# Shaping a minibinder against CsgC

The target is the curli assembly protein CsgC from Pseudomonas matsuisoli: MWLFGAPVMAAEAPRLSVQRLDDGAAEVQVCFARDRSERRYELLVTHRDLNGNRSQSRQRGTVAADGEGCPVQTRIGLKLGATLDVRLRWWQGAEEQPAIEQRLEGQQST

The starting design is a 69-residue minibinder: MKYLELDLADEIELIIPAGTSTILELKITTASGKTVEENDLPLEPGTYRITAKEDKDNDDILNFTIYKQ

Structure prediction before any mutation:
């Protein structure tokens, strides 16, 4: 397959990091490398605990052309038995890119 | 006095860089099936801390507070 015009498949994807912290929280971070295009993003975080409680948060924003940085930095409680699903939608200019997904569980299996 | 700490909402810290803004949407559904929704919240640059507490009259309901440092 040949690519003409906008070979954006090599565009630098943002880095999605979802890590458990020592205090029983999780940290969610989204970082964009410098790129000539404006990027937009939409981060959906879904938390479910062992009791059946659920929460969803959605954060939306932009990264300017030639900009870089980490527009998302969030800490969230993650107790035993809970799960955290993180889905990042992002755009380079007007083109939506493949979503990036990550899941973190509050309890490790044996 | 006891406070129930929730896995999600015990402490949420947001850092919004200068020159950007974020729209936050929050939806919480309790195990009993109650849903608490907050509409799109525009946040100016800054550091925010979001906490949630059980409602005093109904511990299936969460009230949240946004604090800007």
């Amino acid at each position: 397959m040949w690519l003409f015009g906008a070979p954006v498949m090599a565009a630098e994807a943002p880095r999605l990091s979802v890590q458990r912290l020592d205090d029983g929280a999780a940290e969610v971070q989204v970082c964009f490398a410098r790129d000539r295009s404006e990027r937009r993003y939409e981060l959906l975080v879904t938390h479910r605990d062992l009791n059946g409680n659920r929460s969803q948060s959605r954060q939306r924003g932009t990264v300017a052309a030639d900009g870089e940085g980490c527009p998302v930095q969030t800490r969230i409680g993650l107790k035993l038995g809970a799960t955290l699903d993180v889905r990042l939608r992002w755009w380079q200019g007007a083109e939506e890119q493949p979503a990036i997904e990550q899941r973190l569980e509050g309890q490790q299996s044996t | 006095m006891k406070y129930l700490e929730l896995d999600l909402a015990d402490e949420i810290e947001l850092i919004i860089p200068a020159g950007t803004s974020t729209i936050l949407e929050l939806k919480i559904t309790t195990a009993s099936g109650k849903t608490v929704e907050e509409n799109d919240l525009p946040l100016e640059p800054g550091t925010y801390r979001i906490t949630a507490k059980e409602d005093k009259d109904n511990d299936d309901i969460l009230n949240f507070t946004i604090y800007k440092q």

The site consists mainly of two stretches of target strand, Gly52 to Gly61 and Gln73 to Gly77. The binder's second strand pairs with the former through backbone hydrogen bonds, while its first strand lies along the latter. However plausible they seem, all structures and binding effects here are computed, not measured.

Each step makes one replacement in the parent, the best design so far.

## 1. P17V

Problem: The binder's loop residue Pro17 rests against target Pro71. Can valine take its place?

Solution: The variant ranks worse and has no reliable docked position. Proline's ring may both shape the loop and fit against the target's proline.

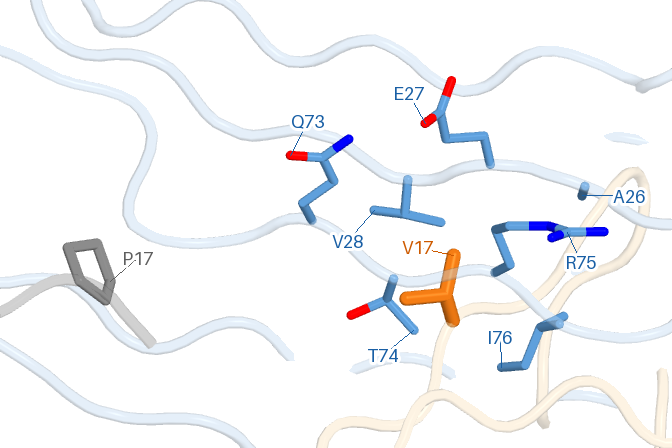
P17V overlaid on the parent's pose near target Gln73 to Ile76, with the old side chain gray, the new one orange and target residues blue. Here and below, any dashes link polar atoms that lie close in one sampled model; only those that persist from model to model count as bonds in the text.

## 2. S21K

Problem: Binder Ser21, in a loop, grazes target Arg60 and Gly61. What does a long, positive lysine do here?

Solution: Predicted affinity is essentially unchanged, so the parent stays. Lysine only brushes those residues and target Thr62, probably too lightly to matter.

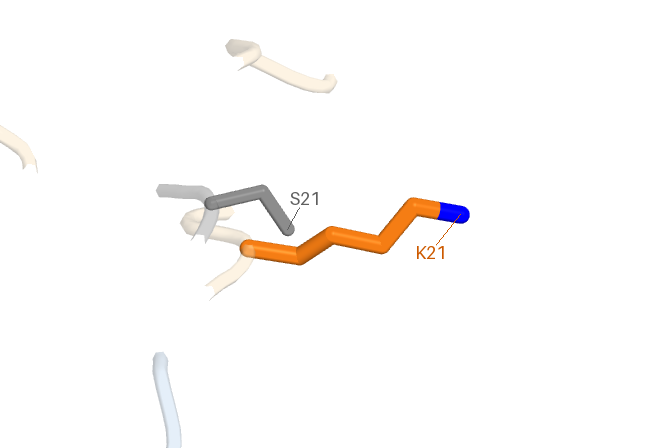
S21K, with no target residue near enough to draw.

## 3. L14V

Problem: Leu14, in the binder's first strand, contacts target Thr74. How does the shorter valine fare?

Solution: The modelled interface deteriorates, and the binder's placement becomes uncertain. Valine suits strands, but it may lack the reach needed here.

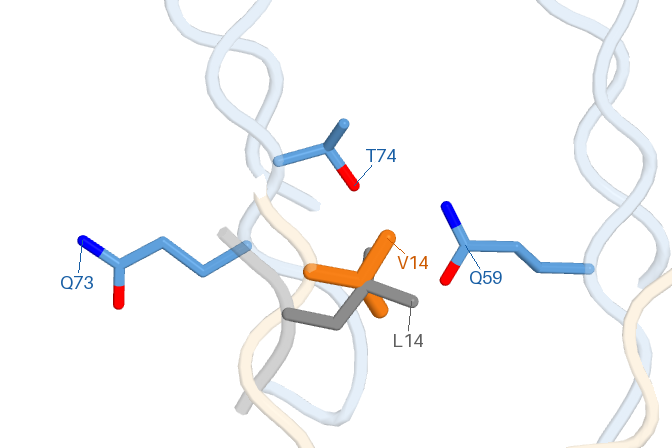
L14V beside target Gln59, Gln73 and Thr74.

## 4. K27Q

Problem: Lys27, in the binder's second strand, pairs its backbone with that of target Gln56. What follows from a neutral glutamine?

Solution: The design ranks about the same and is not kept. The charge seems dispensable, although the pose is too uncertain to tell whether the pairing survives.

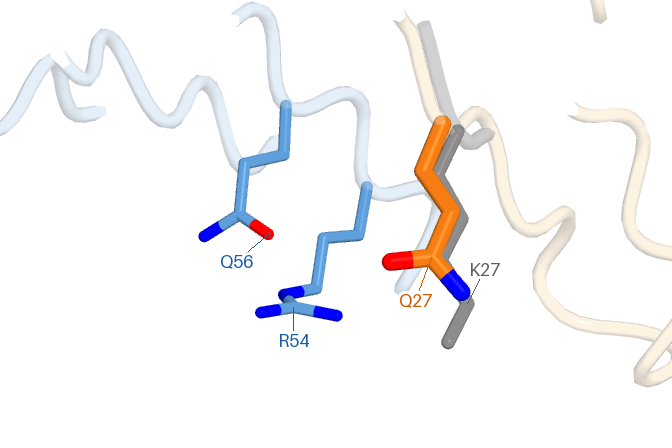
K27Q with target Arg54 and Gln56.

## 5. D7N

Problem: Asp7, in the binder's first helix, lies against target Lys79. Does it matter if the acid becomes an amide?

Solution: The ranking hardly moves, and the parent stands. Asparagine makes no lasting target contact, which suggests that the original one contributes little.

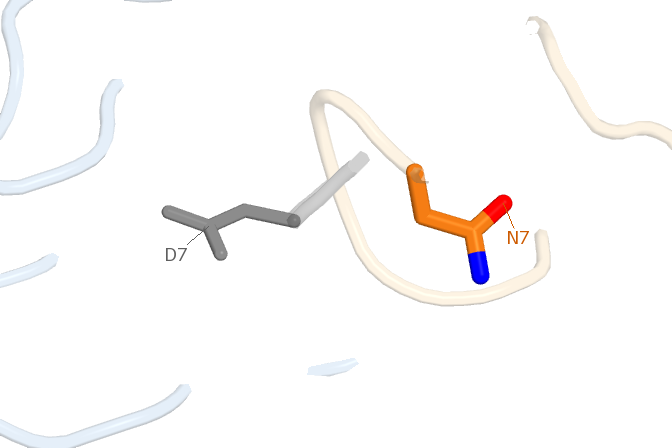
D7N, with the parent overlaid on the new pose and no target residue close enough to show.

## 6. L8N

Problem: The binder's loop residue Leu8 sits against target His47 and Ser55. Will asparagine, similar in size but polar, suit these neighbours?

Solution: This variant is predicted to bind worse. No dependable pose emerges, so we can only infer that leucine's nonpolar surface helps seat the loop.

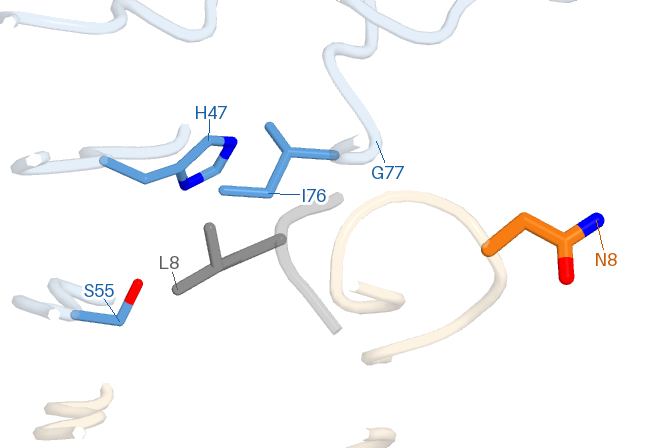
L8N on the parent's pose, among target His47, Ser55, Ile76 and Gly77.

## 7. D7M

Problem: Return to binder Asp7, beside target Lys79. What happens with a flexible, nonpolar methionine?

Solution: Predicted affinity decreases, and the binder cannot be placed with confidence. Since asparagine is tolerated, methionine's length or greasiness is a likelier cause than the lost charge.

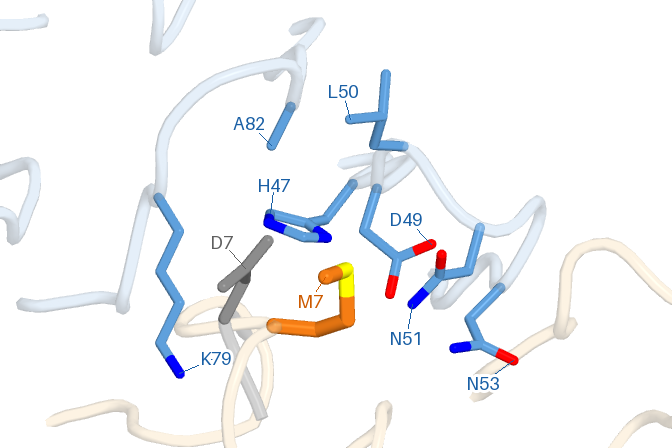
D7M on the parent's pose, with nearby target residues including His47, Asn53 and Lys79.

## 8. A9V

Problem: Ala9, in the binder's first strand, has no consistent contact with the target. Does a larger, branched valine change anything?

Solution: The design ranks far better and becomes the parent. Val9 reaches target Asn53. Binder Leu8 gains a backbone hydrogen bond to target Lys79, which binder Asp7 no longer touches, and binder Asp10 hydrogen-bonds to target Ser55. Valine probably fills a gap while steadying the strand.

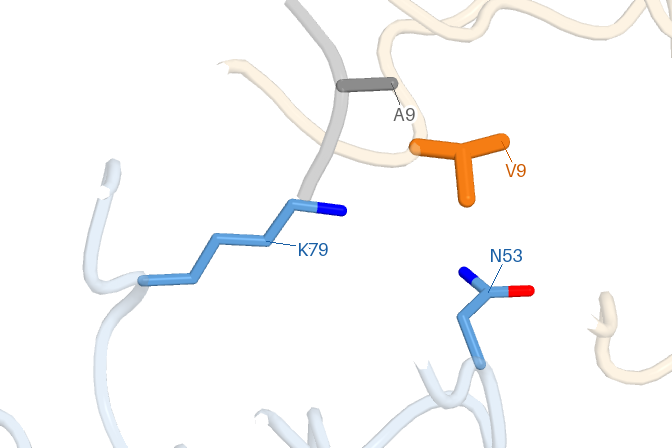
A9V near target Asn53 and Lys79, with the earlier binder overlaid on the new pose.

## 9. K27I

Problem: Binder Lys27 still shares a backbone hydrogen bond with target Gln56. What does strand-favouring isoleucine bring?

Solution: Predicted binding stays level, so lysine remains. The hydrogen bond persists, and with glutamine also tolerated, this position appears to work through its backbone.

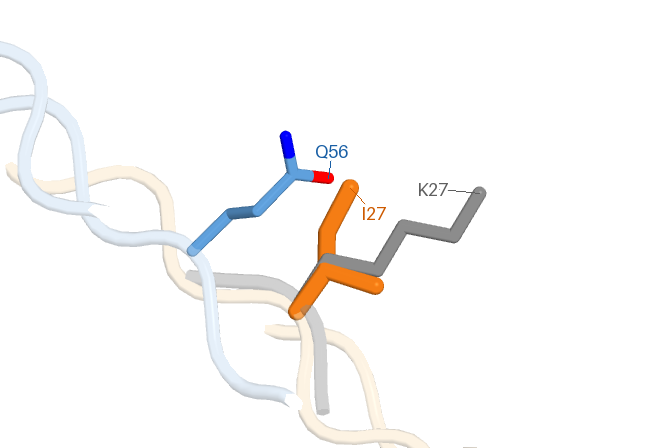
K27I opposite target Gln56.

## 10. E54F

Problem: Glu54, in the binder's fifth strand, only skims target Asn53. What if an aromatic ring replaces it?

Solution: The variant is expected to be a weaker binder. Phe54 settles against target Asn53 while binder Val9 loses that contact, so the ring may displace a more useful partner.

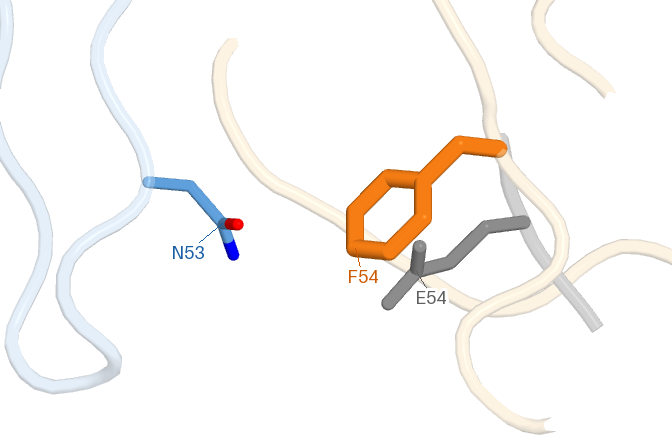
E54F next to target Asn53.

## 11. D10F

Problem: Asp10, in the binder's first strand, hydrogen-bonds to target Ser55. What comes of exchanging its carboxylate for a phenyl ring?

Solution: The modelled interface improves, and D10F joins A9V in the parent. Phe10 lies against target Ser55, binder Ile12 gains contact with target Thr74, and binder Leu14 shifts from that threonine to target Gln59. Burying a ring here probably costs less than burying a charge.

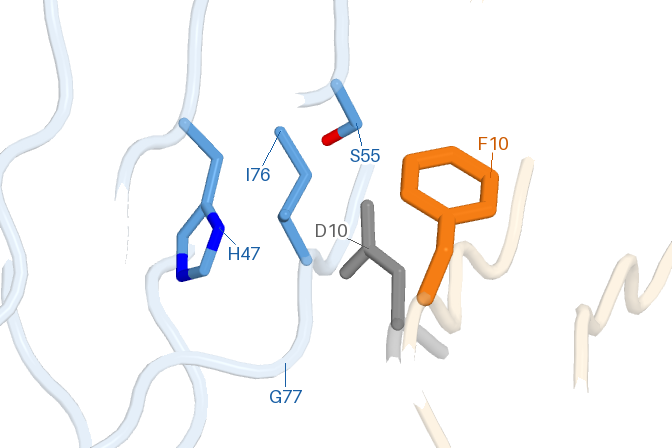
D10F among target His47, Ser55, Ile76 and Gly77.

## 12. V9A

Problem: Binder Val9 touches target Asn53. With phenylalanine now next door, can it return to alanine?

Solution: Predicted affinity decreases sharply. Alanine holds no steady contact, which supports the idea that valine's extra bulk matters in its own right. Val9 stays.

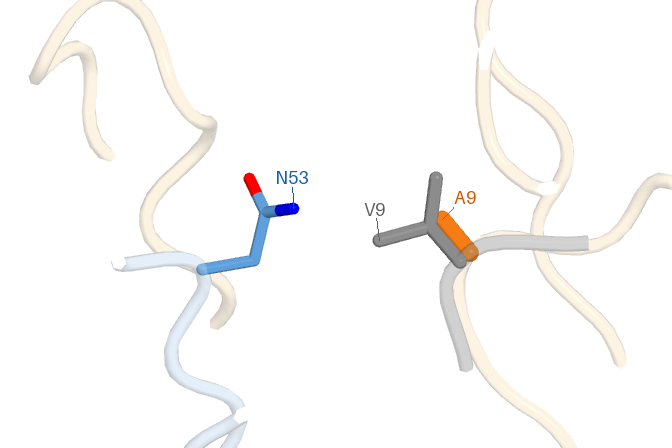
V9A beside target Asn53.

## 13. L24Q

Problem: Leu24, in the binder's second strand, has only glancing contact with target Ser57, Arg58 and Gln59. Would glutamine suit this polar stretch?

Solution: The design ranks far worse. Gln24 still grazes target Arg58 and Gln59, while binder Leu14 slips back from target Gln59 to Thr74. These shifts hardly explain so large a loss; perhaps leucine supports the binder's own core.

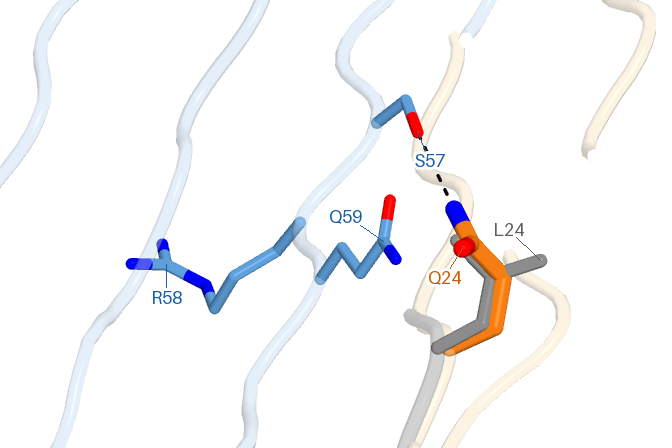
L24Q alongside target Ser57, Arg58 and Gln59.

## 14. I12M

Problem: Ile12, in the binder's first strand, contacts target Thr74 and Ile76. How does unbranched methionine compare?

Solution: The variant is predicted to bind better and becomes the parent. Met12 keeps target Thr74 but gives up Ile76, and binder Ile28 loses touch with target Ser55. The contacts do not explain the gain, though a flexible side chain might fit with less strain.

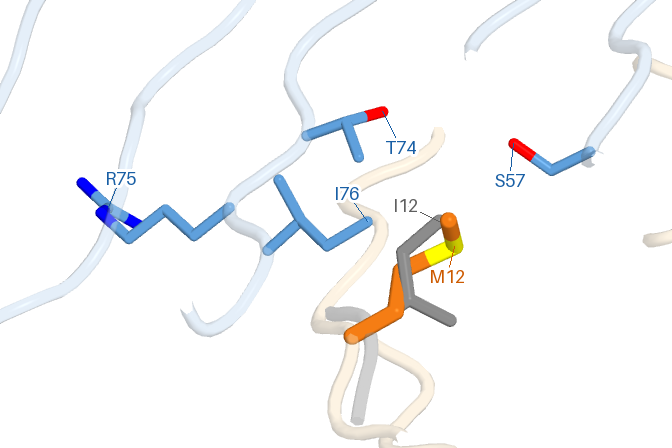
I12M with target Ser57, Thr74, Arg75 and Ile76.

## 15. E25D

Problem: Glu25, in the binder's second strand, meets target Arg58 through backbone pairing and a salt bridge. What does shortening the acid do?

Solution: The ranking is much the same, and glutamate stays. Asp25 keeps those interactions, presses against target Arg58 and adds a salt bridge to target Arg60. Surface salt bridges compete with water, which may be why the addition earns nothing.

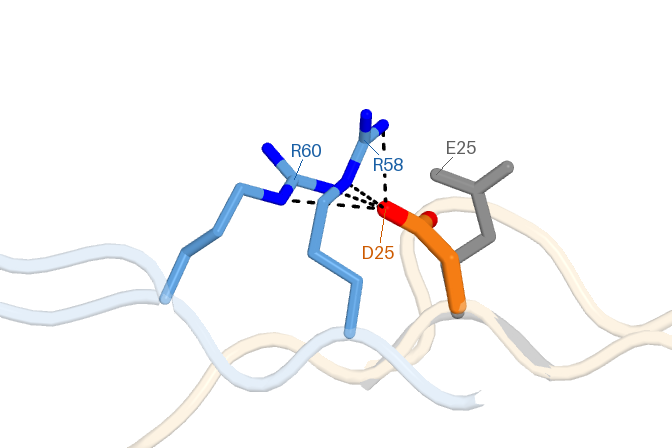
E25D facing target Arg58 and Arg60.

## 16. P17D

Problem: Binder Pro17 still leans on target Pro71. Can aspartate, common in loops, serve instead?

Solution: The variant is expected to be a much weaker binder, and its pose is unreliable. As with valine, losing the ring may unsettle the loop, and a charge could add a further penalty.

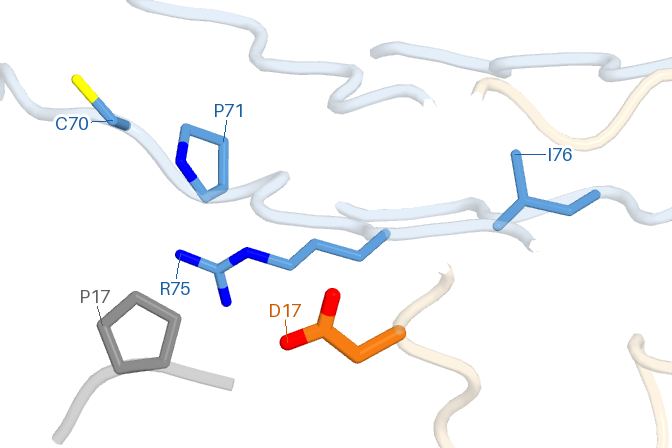
P17D on the parent's pose, near target Cys70, Pro71, Arg75 and Ile76.

## What CsgC wants from a binder

The best design carries A9V, D10F and I12M, ranks far better than the start and has a confidently predicted interface: MKYLELDLVFEMELIIPAGTSTILELKITTASGKTVEENDLPLEPGTYRITAKEDKDNDDILNFTIYKQ

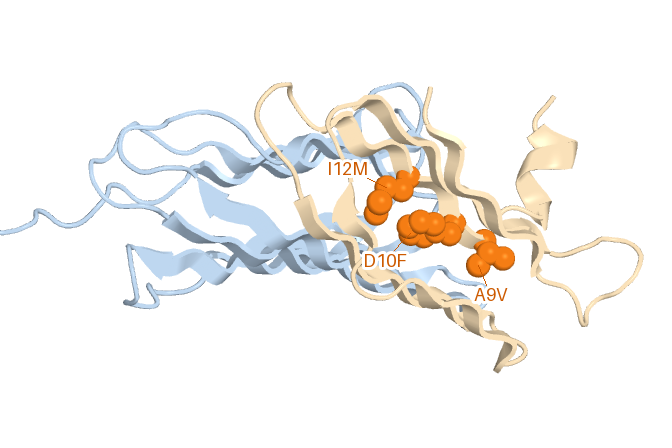
The final complex, with the target pale blue, the binder pale orange and the replaced side chains as orange spheres.

The predictions favour backbone pairing along both target strands. Binder Glu11, Glu13 and Ile15 pair with target Gly77, Arg75 and Gln73, while binder Ile23, Glu25, Lys27 and Thr29 pair with target Arg60, Arg58, Gln56 and Arg54. Acids at binder positions 13, 25 and 40 meet target Arg75, Arg58 and Arg60.

On this frame, they favour nonpolar binder side chains: valine at 9 against target Asn53, phenylalanine at 10 against target Ser55 and Ile76, methionine at 12 against target Thr74, and proline at 17 against target Pro71. Binder positions 21, 25 and 27 tolerate the replacements tried, without benefit.

They disfavour shrinking the binder's Val9 or Leu14, putting polar amides in place of its Leu8 or Leu24, and removing its Pro17. Nonpolar bulk also has to be well placed, since methionine at binder position 7 and phenylalanine at 54 both lower predicted affinity.